The starting design was an antibody Fv modelled against a bacterial PqqD family protein. All structures and binding effects described here were predicted computationally, and none was measured.

Target sequence: MLTIDTRLCLSEDVVFQSLGDGQETVLVSLKTGYLYSCNDTTRTFLEAVDGKKTLAEIGRELLAVFKVSEDRVIADLRSLADRMLAEGLVSVANGKSA

Starting design: VH: QVQLVQSGAEVKKPGSSVKVSCKASGGTFKILTLSWVRQAPGQGLEWMGWIVPVGGKTNYAQKFQGRVIITADESSNTAYMELNSLKSEDTAVYYCAKPIILPSSYSFGLDLVNPLIWGQGTMVTVSS VL: DIVLTQTPLSLPVSLGDQASISCRSSQSLVHSNGDTFLHWYLQKPGQSPKLLIYKVSNRFSGVPDRFSGSGSGTDFTLKISRVEAEDLGVYFCSQTTQSPRYTFGAGTKLELK

Folding the sequences together gives this model.
Amino acid sequence: MLTIDTRLCLSEDVVFQSLGDGQETVLVSLKTGYLYSCNDTTRTFLEAVDGKKTLAEIGRELLAVFKVSEDRVIADLRSLADRMLAEGLVSVANGKSA
Amino acid sequence: QVQLVQSGAEVKKPGSSVKVSCKASGGTFKILTLSWVRQAPGQGLEWMGWIVPVGGKTNYAQKFQGRVIITADESSNTAYMELNSLKSEDTAVYYCAKPIILPSSYSFGLDLVNPLIWGQGTMVTVSS
Amino acid sequence: DIVLTQTPLSLPVSLGDQASISCRSSQSLVHSNGDTFLHWYLQKPGQSPKLLIYKVSNRFSGVPDRFSGSGSGTDFTLKISRVEAEDLGVYFCSQTTQSPRYTFGAGTKLELK
């Protein structure tokens, strides 16, 4: 399980695009050809990932935009990050993997 | 949602090539995986390959390796399938297809999407 | 490559009958993420295939509840509880477990006796 101090990069093989307001975001891995459907909270996470911000910092950005509890955002964000790491969609920046 | 509209029917001679187009409308084109599938008369479906337009990355079925070329033009939202060295066995309806985007019910949803929607098909007849 | 074997290839029915179509895979269709990427399509005469069931048992939007999918691992079944005239056509199973490299069963033609 990644810590909240972890910084992530998107894989260089990942591309994503929003389909519009209130609609899904699509993400494709150029490595595998797998296509993923993402909602607005995941899209906002993807846009915030830059190799520099920690998960905690990204979580605070999400709280400023979405009406959710802080405890829920942190838990869900760590769960999403773990799933993306397992799928090869992100990597840990400037440190050891969790 | 996204509609896939293909070019019209073609009649070809053995040894020639065919290039079928597939135009996407009503959605994203460059960030998807677009497949080509054919169906010979009275036969089943046969996957030929896919392209991810934004990177031009392709993957071809081994049966078609060396004869099929799949390309995409992002400016026109159009994919192409070219099949070379045509034989009578290549007589088929050729379909383009893309994954269906399904809504997520999760906070922080990330769902792998694989089922297809299909273009209307393009009949290619190879006869002497 | 993964091979999908459908049985029967032809299924004659009367309207109102229950119909059952089998799809067997040469390998497990369970992806490393835990999902099973087995899908069912219906192709009516002169039409392109249309999605019925995705990931084994999920009905696509607008598909009547008389259609149901079940199965796990390598063995899958599509059932129609009461066949209607609009259900006639060819049913295909399909998989995409390893990458978006689609394979298809040979099809099952649902037709009137």

Residues are numbered sequentially along each chain, not by an antibody convention. The long heavy-chain CDR-H3 ran alongside a target strand, with Asp111 and Val113 pairing backbone to backbone with target Ser37 and Leu35. Near the loop's tip, heavy-chain Phe108 sat among target Thr41, Leu62, Asp76, Leu77 and Leu80. CDR-H1 and CDR-H2 covered a largely hydrophobic patch around target Val15, Val26 and Val28, while the light chain met target Gly33 and Tyr34. Each new design was compared with the working design, meaning the best one found up to that point.

The first design combined heavy-chain Gly109→Lys and Asp111→Thr. The Gly109 backbone had hydrogen-bonded to target Asn39 and Thr42, and Asp111 had paired with target Ser37. Computed binding went down sharply. The complex could not be placed with confidence, so its contacts are unknown. The loop may need glycine's small size or flexibility here, although the two substitutions were not separated.

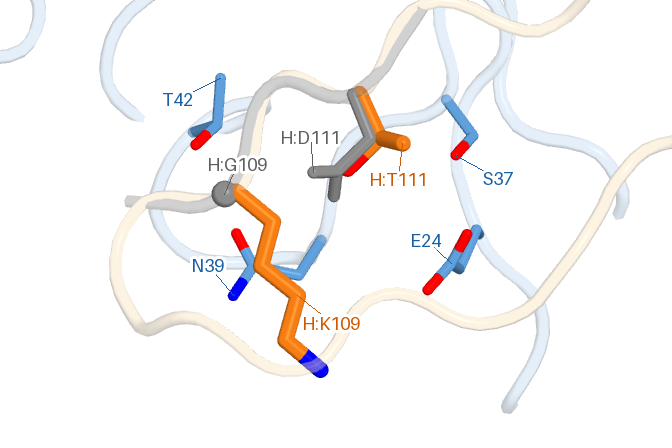
Heavy-chain Gly109→Lys and Asp111→Thr with target Glu24, Ser37, Asn39 and Thr42; in the close-ups, old side chains are gray, new ones orange and target residues blue. Throughout, dashed lines are the polar contacts of just the one model drawn; the description keeps to bonds found in a majority of the models.

Heavy-chain Pro115→Gly was paired with light-chain Ser99→Asp. Pro115 had made no lasting target contact, and Ser99 had only grazed target Thr32 and Tyr34. The design was predicted to bind more tightly and became the working design. Neither new residue held a steady contact, and light-chain Gln98 lost its hydrogen bond to target Tyr34, so the contacts do not explain the gain.

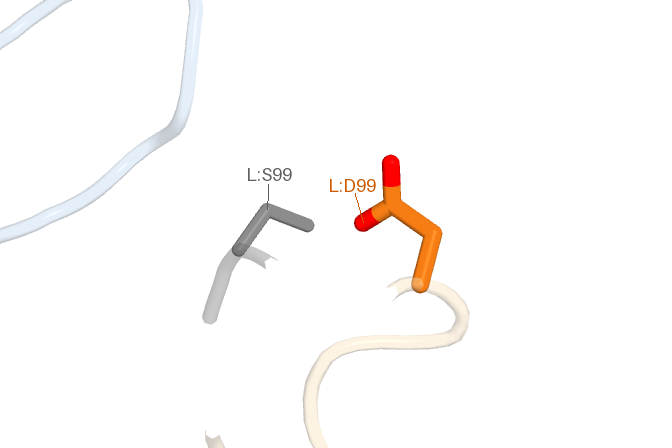
Light-chain Ser99→Asp, with the old binder overlaid on the new pose and no target residue near enough to draw.

Next came heavy-chain Thr33→Ile and Pro103→Leu. Thr33 had hydrogen-bonded to the backbone of target Gly33, and Pro103 had rested against target Glu24. This was a much poorer predicted binder. Leu103 kept its contact and Ile33 reached target Leu35, but the hydrogen bond disappeared, and heavy-chain Ile31 left target Val15, Phe16 and Gln17. Losing the threonine hydroxyl plausibly unsettled CDR-H1.

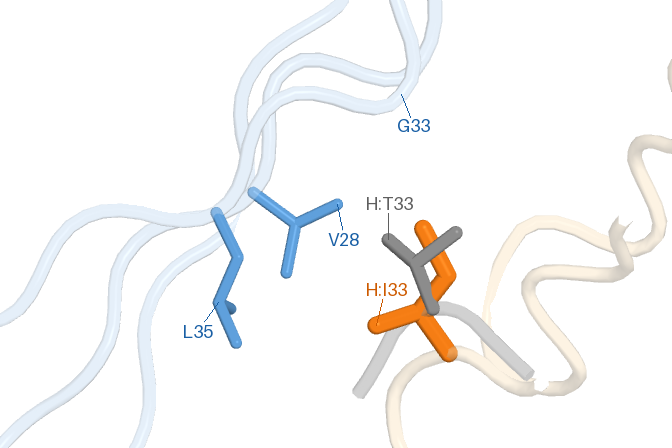
Heavy-chain Thr33→Ile with target Val28, Gly33 and Leu35.

Heavy-chain Gly27→Ser and Ile101→Phe replaced a glycine with no steady contact and an isoleucine lying against target Val26. Predicted binding was weaker. Ser27 skimmed target Gln17, and Phe101 spread onto target Leu19 and Leu35 as well. The backbone hydrogen bond to target Thr41 passed from heavy-chain Phe108 to Ser107, suggesting that the bulkier ring may have nudged the loop.

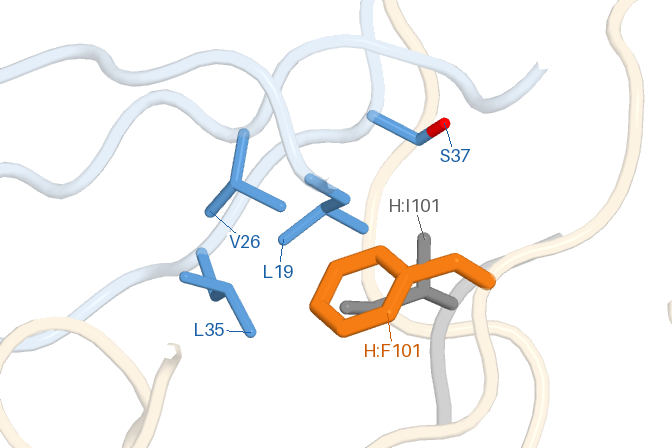
Heavy-chain Ile101→Phe with target Leu19, Val26, Leu35 and Ser37.

Heavy-chain Gly27→Ala was then tested with Ser104→Gly. Gly27 had stood clear of the target, while Ser104 had lightly brushed target Glu24, Ser37 and Asn39. The pair was predicted to be strongly deleterious. Ala27 just reached target Gln17 and Gly104 drew away from target Glu24, changes too small to explain the result. An effect on loop conformation is possible at either site.

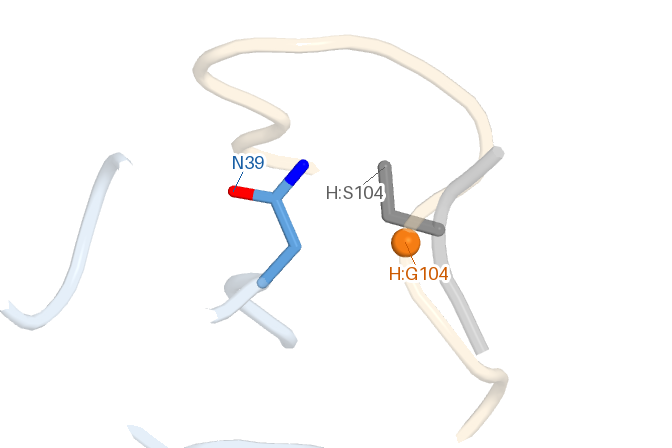
Heavy-chain Ser104→Gly with target Asn39.

Another design carried heavy-chain Pro99→Leu and Leu102→Val. Pro99 had contacted target Leu35, and the Leu102 backbone had hydrogen-bonded to target Ser37. It was predicted to bind more weakly. Leu99 still met target Leu35, but Val102 lost the hydrogen bond, and heavy-chain Ser107 again replaced Phe108 at target Thr41. Removing the proline or adding a β-branched residue may have altered the loop's path.

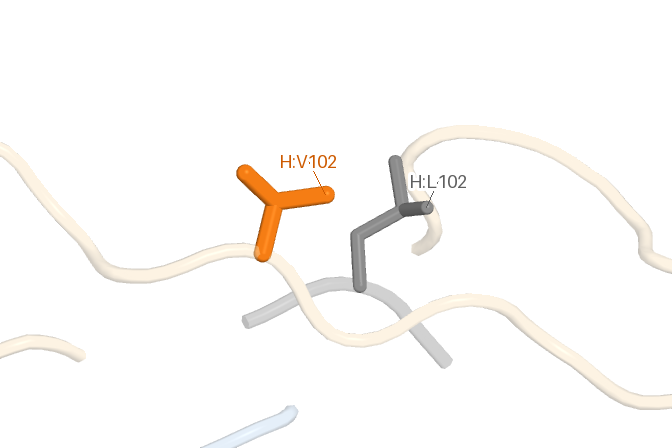
Heavy-chain Leu102→Val, with no target residue in drawing range.

Heavy-chain Ile101→Leu and Leu110→Arg altered residues that had lain against target Val26 and against target Tyr36 and Leu80, respectively. Computed binding went down. Leu101 retained its partner, but Arg110 left target Leu80 to lie by target Tyr34 and Tyr36. The pose shifted, and heavy-chain Leu102, Tyr106 and Phe108 lost backbone hydrogen bonds, although Ser107 gained others. A charged side chain probably suited the hydrophobic site poorly.

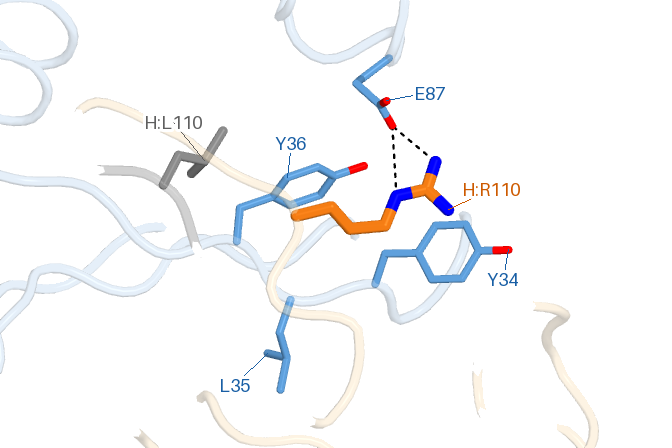
Heavy-chain Leu110→Arg with target Tyr34, Leu35, Tyr36 and Glu87, the old binder overlaid on the new pose.

Heavy-chain Ile31→Val accompanied Asp111→Phe. Ile31 had covered target Val15, Phe16, Gln17, Val26 and Val28, and Asp111 had paired with target Ser37. Predicted binding was about the same, and the working design was kept. The shorter Val31 gave up only target Phe16, and Phe111 preserved the backbone pairing. Heavy-chain Leu110 gained target Cys38 and Met84, perhaps offsetting hydrogen bonds lost by heavy-chain Phe108 and Gly109.

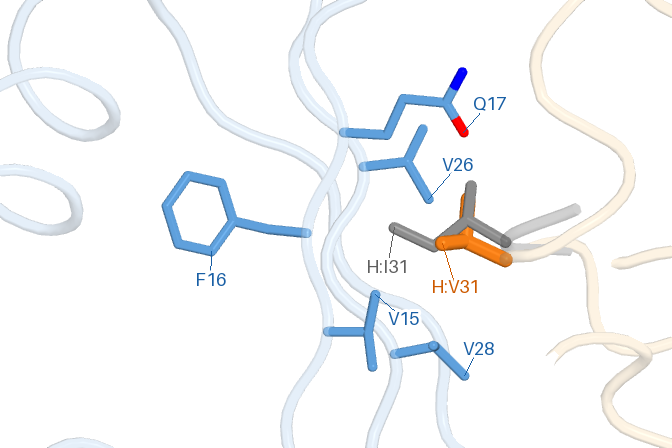
Heavy-chain Ile31→Val with target Val15, Phe16, Gln17, Val26 and Val28.

Heavy-chain Pro103→Phe and Asp111→Leu revisited the residues facing target Glu24 and Ser37. The result was a better predicted binder, and both substitutions were carried forward. Each new residue kept its predecessor's contact. Elsewhere, heavy-chain Ile101 reached target Leu35, the heavy-chain Leu110 backbone hydrogen-bonded to target Arg83, and light-chain Asn33 hydrogen-bonded to target Glu87. The Fv may have seated more closely, but neither substitution can be credited alone.

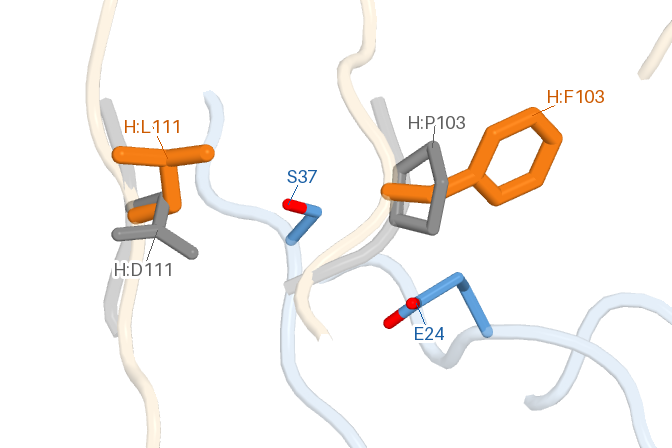
Heavy-chain Asp111→Leu and Pro103→Phe with target Glu24 and Ser37.

In CDR-H2, heavy-chain Val54→Thr and Lys57→Val changed a residue resting on target Val15 and another at the fringe of target Leu30. The combination was predicted to be neutral and was not adopted. Thr54 only skimmed target Val15 and Leu30, whereas Val57 settled against Leu30. A small loss and a small gain in hydrophobic contact may have cancelled.

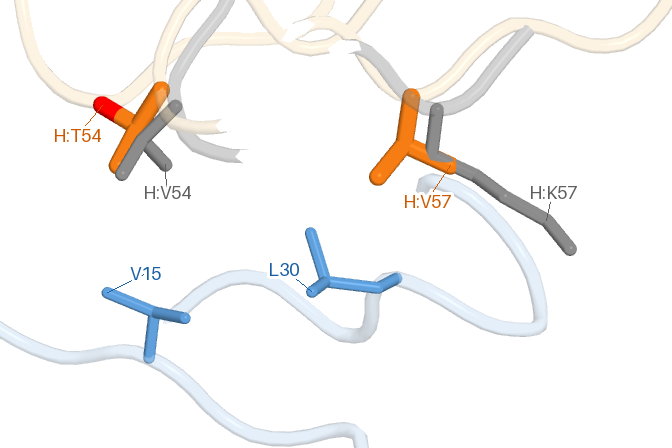
Heavy-chain Val54→Thr and Lys57→Val with target Val15 and Leu30.

Light-chain Asp99→Glu and Arg101→Gly followed. Asp99 had lacked a steady partner, while Arg101 had hydrogen-bonded to the backbone of target Thr32 and leaned on target Tyr34. Computed binding hardly moved, leaving the working design in place. Glu99 grazed target Tyr34 and Gly101 held no contact, which suggests that the arginine's interactions were dispensable in this setting.

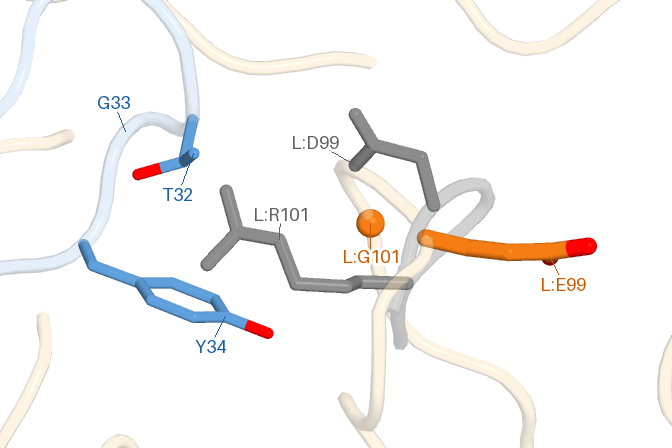
Light-chain Arg101→Gly and Asp99→Glu with target Thr32, Gly33 and Tyr34.

Heavy-chain Leu110→Phe was combined with light-chain Ser32→Ala. Leu110 had contacted target Tyr36 and Leu80 and hydrogen-bonded through its backbone to target Arg83; Ser32 had no lasting contact. Predicted binding was essentially unchanged, and neither was retained. Phe110 kept those interactions and extended to target Cys38, Met84, Glu87 and Leu89, while Ala32 stayed clear. The site apparently had room for a ring, but wider contact brought no evident benefit.

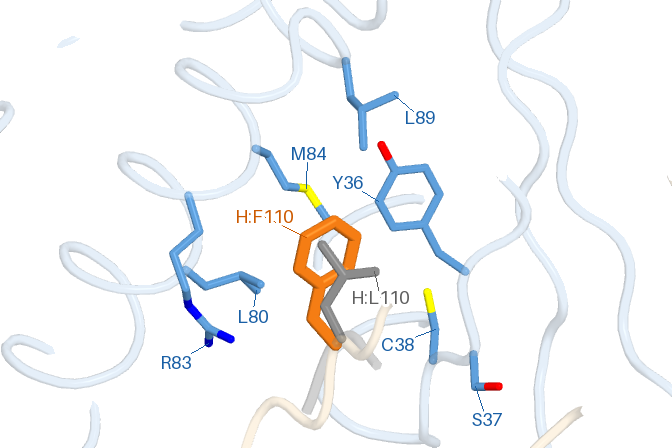
Heavy-chain Leu110→Phe with target Tyr36, Ser37, Cys38, Leu80, Arg83, Met84 and Leu89.

Heavy-chain Val54→Met and Ser104→Lys replaced residues that had rested on target Val15 and brushed target Asn39, respectively. The design was predicted to bind far more weakly. Met54 stayed on target Val15, and Lys104 made no steady contact, so the contacts explain little. Both replacements of Ser104 accompanied large losses, hinting that serine supports the loop's shape, though neither was tested alone.

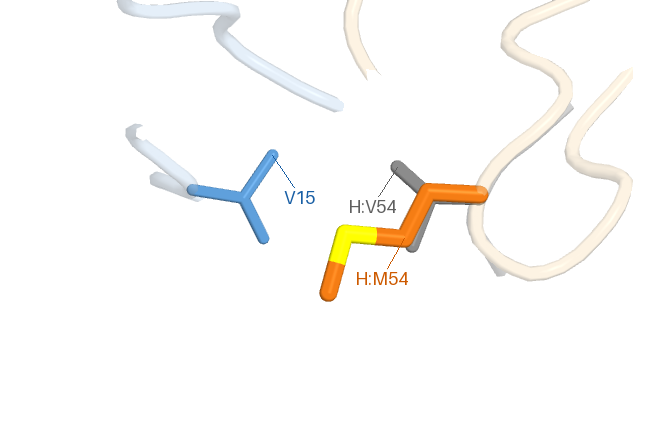
Heavy-chain Val54→Met with target Val15.

Heavy-chain Gly55→Arg and light-chain Pro100→Ala changed two residues that made no steady target contact in the working design. Computed binding went up, and this became the working design. Arg55 lay across target Val15 and Leu30, presumably using the aliphatic part of its side chain. Ala100 touched target Gly33 and paired backbone to backbone with target Thr32, possibly helped by the amide hydrogen that proline lacks. Heavy-chain Phe103 and Asn114 also gained hydrogen bonds to target Glu24 and Leu35, respectively. Either substitution could have contributed.

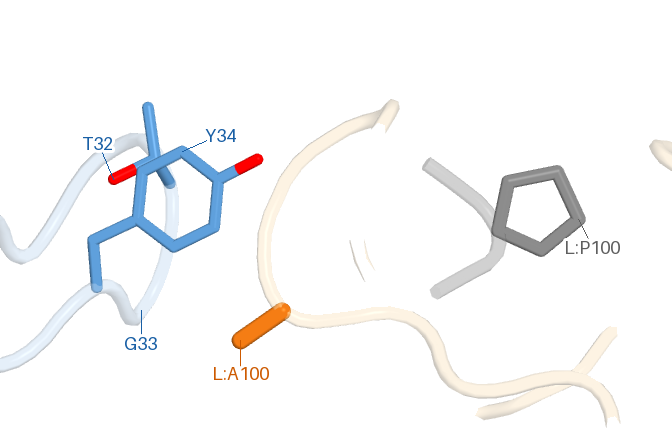
Light-chain Pro100→Ala with target Thr32, Gly33 and Tyr34, the old binder overlaid on the new pose.

Heavy-chain Val52→Leu was tried with Leu111→Lys. Val52 had sat against target Val28 and Leu30, and Leu111 had paired with target Ser37. Predicted binding was much weaker. Both new residues kept those contacts, but heavy-chain Trp50 left target Thr32 and heavy-chain Phe103 lost its hydrogen bond to target Glu24. The larger leucine may have crowded CDR-H2, or the positive charge may have been unwelcome in CDR-H3.

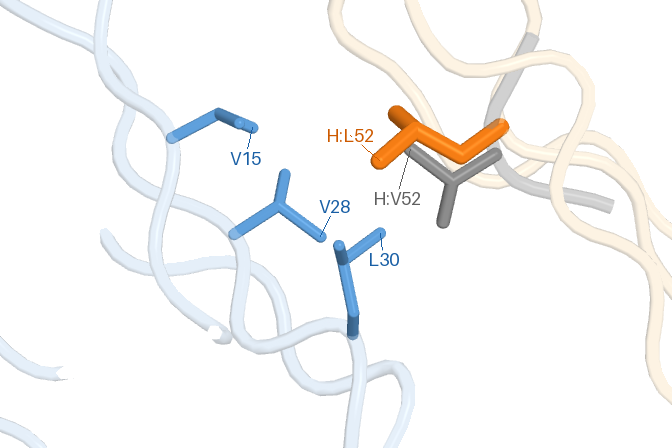
Heavy-chain Val52→Leu with target Val15, Val28 and Leu30.

Heavy-chain Ile31→Phe was joined by light-chain Asn33→Asp. Ile31 had covered target Val15, Phe16, Gln17 and Val26, and Asn33 had hydrogen-bonded to target Glu87. The design was neither a better nor a poorer predicted binder and was set aside. Phe31 covered the same patch. Asp33 brought a like charge near target Glu87, but light-chain His31 and Ser32 formed hydrogen bonds to that glutamate, perhaps compensating.

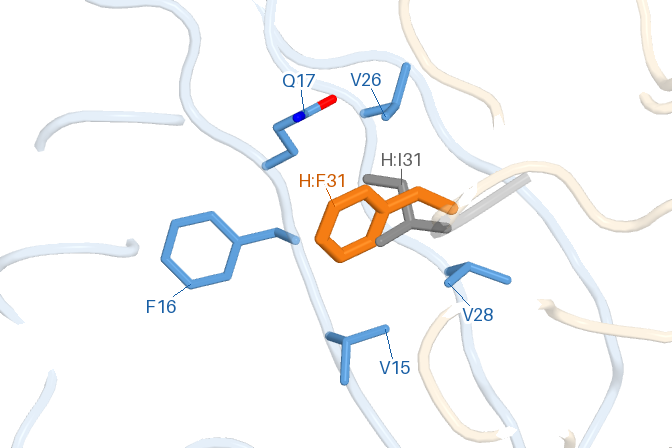
Heavy-chain Ile31→Phe with target Val15, Phe16, Gln17, Val26 and Val28.

Light-chain Asn33→Asp was also combined with heavy-chain Val113→Pro. Asn33 had engaged target Glu87, whereas Val113 no longer held a steady contact. This pair was predicted to be neutral and was not carried forward. Pro113 grazed target Leu35, and heavy-chain Phe103 and Asn114 lost their hydrogen bonds. Asp33 formed a salt bridge with target Arg83 while remaining near target Glu87, so attraction and repulsion may have balanced.

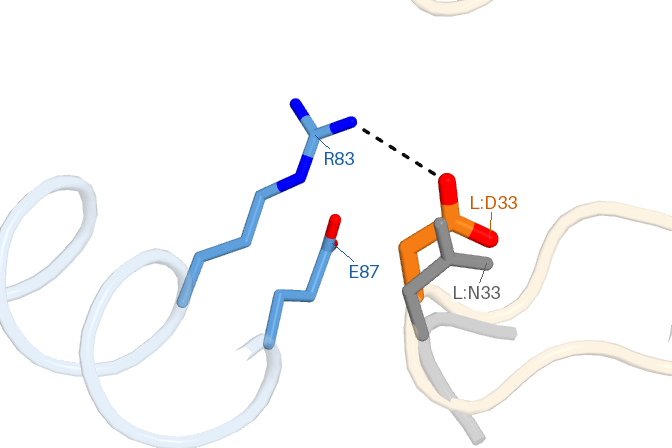
Light-chain Asn33→Asp with target Arg83 and Glu87.

The best design overall carried heavy-chain Gly55→Arg, Pro103→Phe, Asp111→Leu and Pro115→Gly, together with light-chain Ser99→Asp and Pro100→Ala. It was predicted to bind much more tightly than the starting design, and its interface was modelled with confidence.

Best design: VH: QVQLVQSGAEVKKPGSSVKVSCKASGGTFKILTLSWVRQAPGQGLEWMGWIVPVRGKTNYAQKFQGRVIITADESSNTAYMELNSLKSEDTAVYYCAKPIILFSSYSFGLLLVNGLIWGQGTMVTVSS VL: DIVLTQTPLSLPVSLGDQASISCRSSQSLVHSNGDTFLHWYLQKPGQSPKLLIYKVSNRFSGVPDRFSGSGSGTDFTLKISRVEAEDLGVYFCSQTTQDARYTFGAGTKLELK

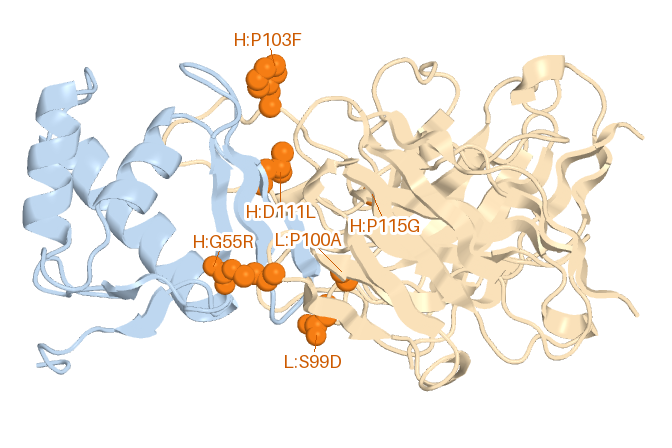
The whole final complex, with the target pale blue, the binder pale orange and side chains that differ from the start as orange spheres.

Because substitutions were made in pairs, preferences at single positions remain inferences. The predictions favored a CDR-H3 whose backbone hydrogen-bonds to target Ser37, Asn39 and Thr42, with hydrophobic side chains facing the target helices. Heavy-chain Phe108, never varied, lay by target Leu62 and Leu80, and heavy-chain position 110 accepted leucine or phenylalanine beside target Tyr36. The best design had phenylalanine at heavy-chain 103 and leucine at 111, where phenylalanine was also tolerated.

Over target Val15, Val26, Val28 and Leu30, the predictions favored nonpolar contact: isoleucine, valine or phenylalanine at heavy-chain 31, compact residues at 52 and 54, and the long arginine side chain at 55. Around target Thr32 and Gly33, they favored backbone hydrogen bonding from the hydroxyl of heavy-chain Thr33 and the main chain of light-chain Ala100. Acidic light-chain position 33 offered no net advantage near target Arg83 and Glu87.

The changes to avoid, judging by weaker predicted binding, were positive charges at heavy-chain 104 and 109 to 111, and replacements of heavy-chain Gly27, Thr33, Val52, Pro99, Ile101, Leu102 or Ser104. Added side-chain contact alone was an unreliable guide, and the predictions generally favored designs that kept the CDR-H3 backbone bonded to the target.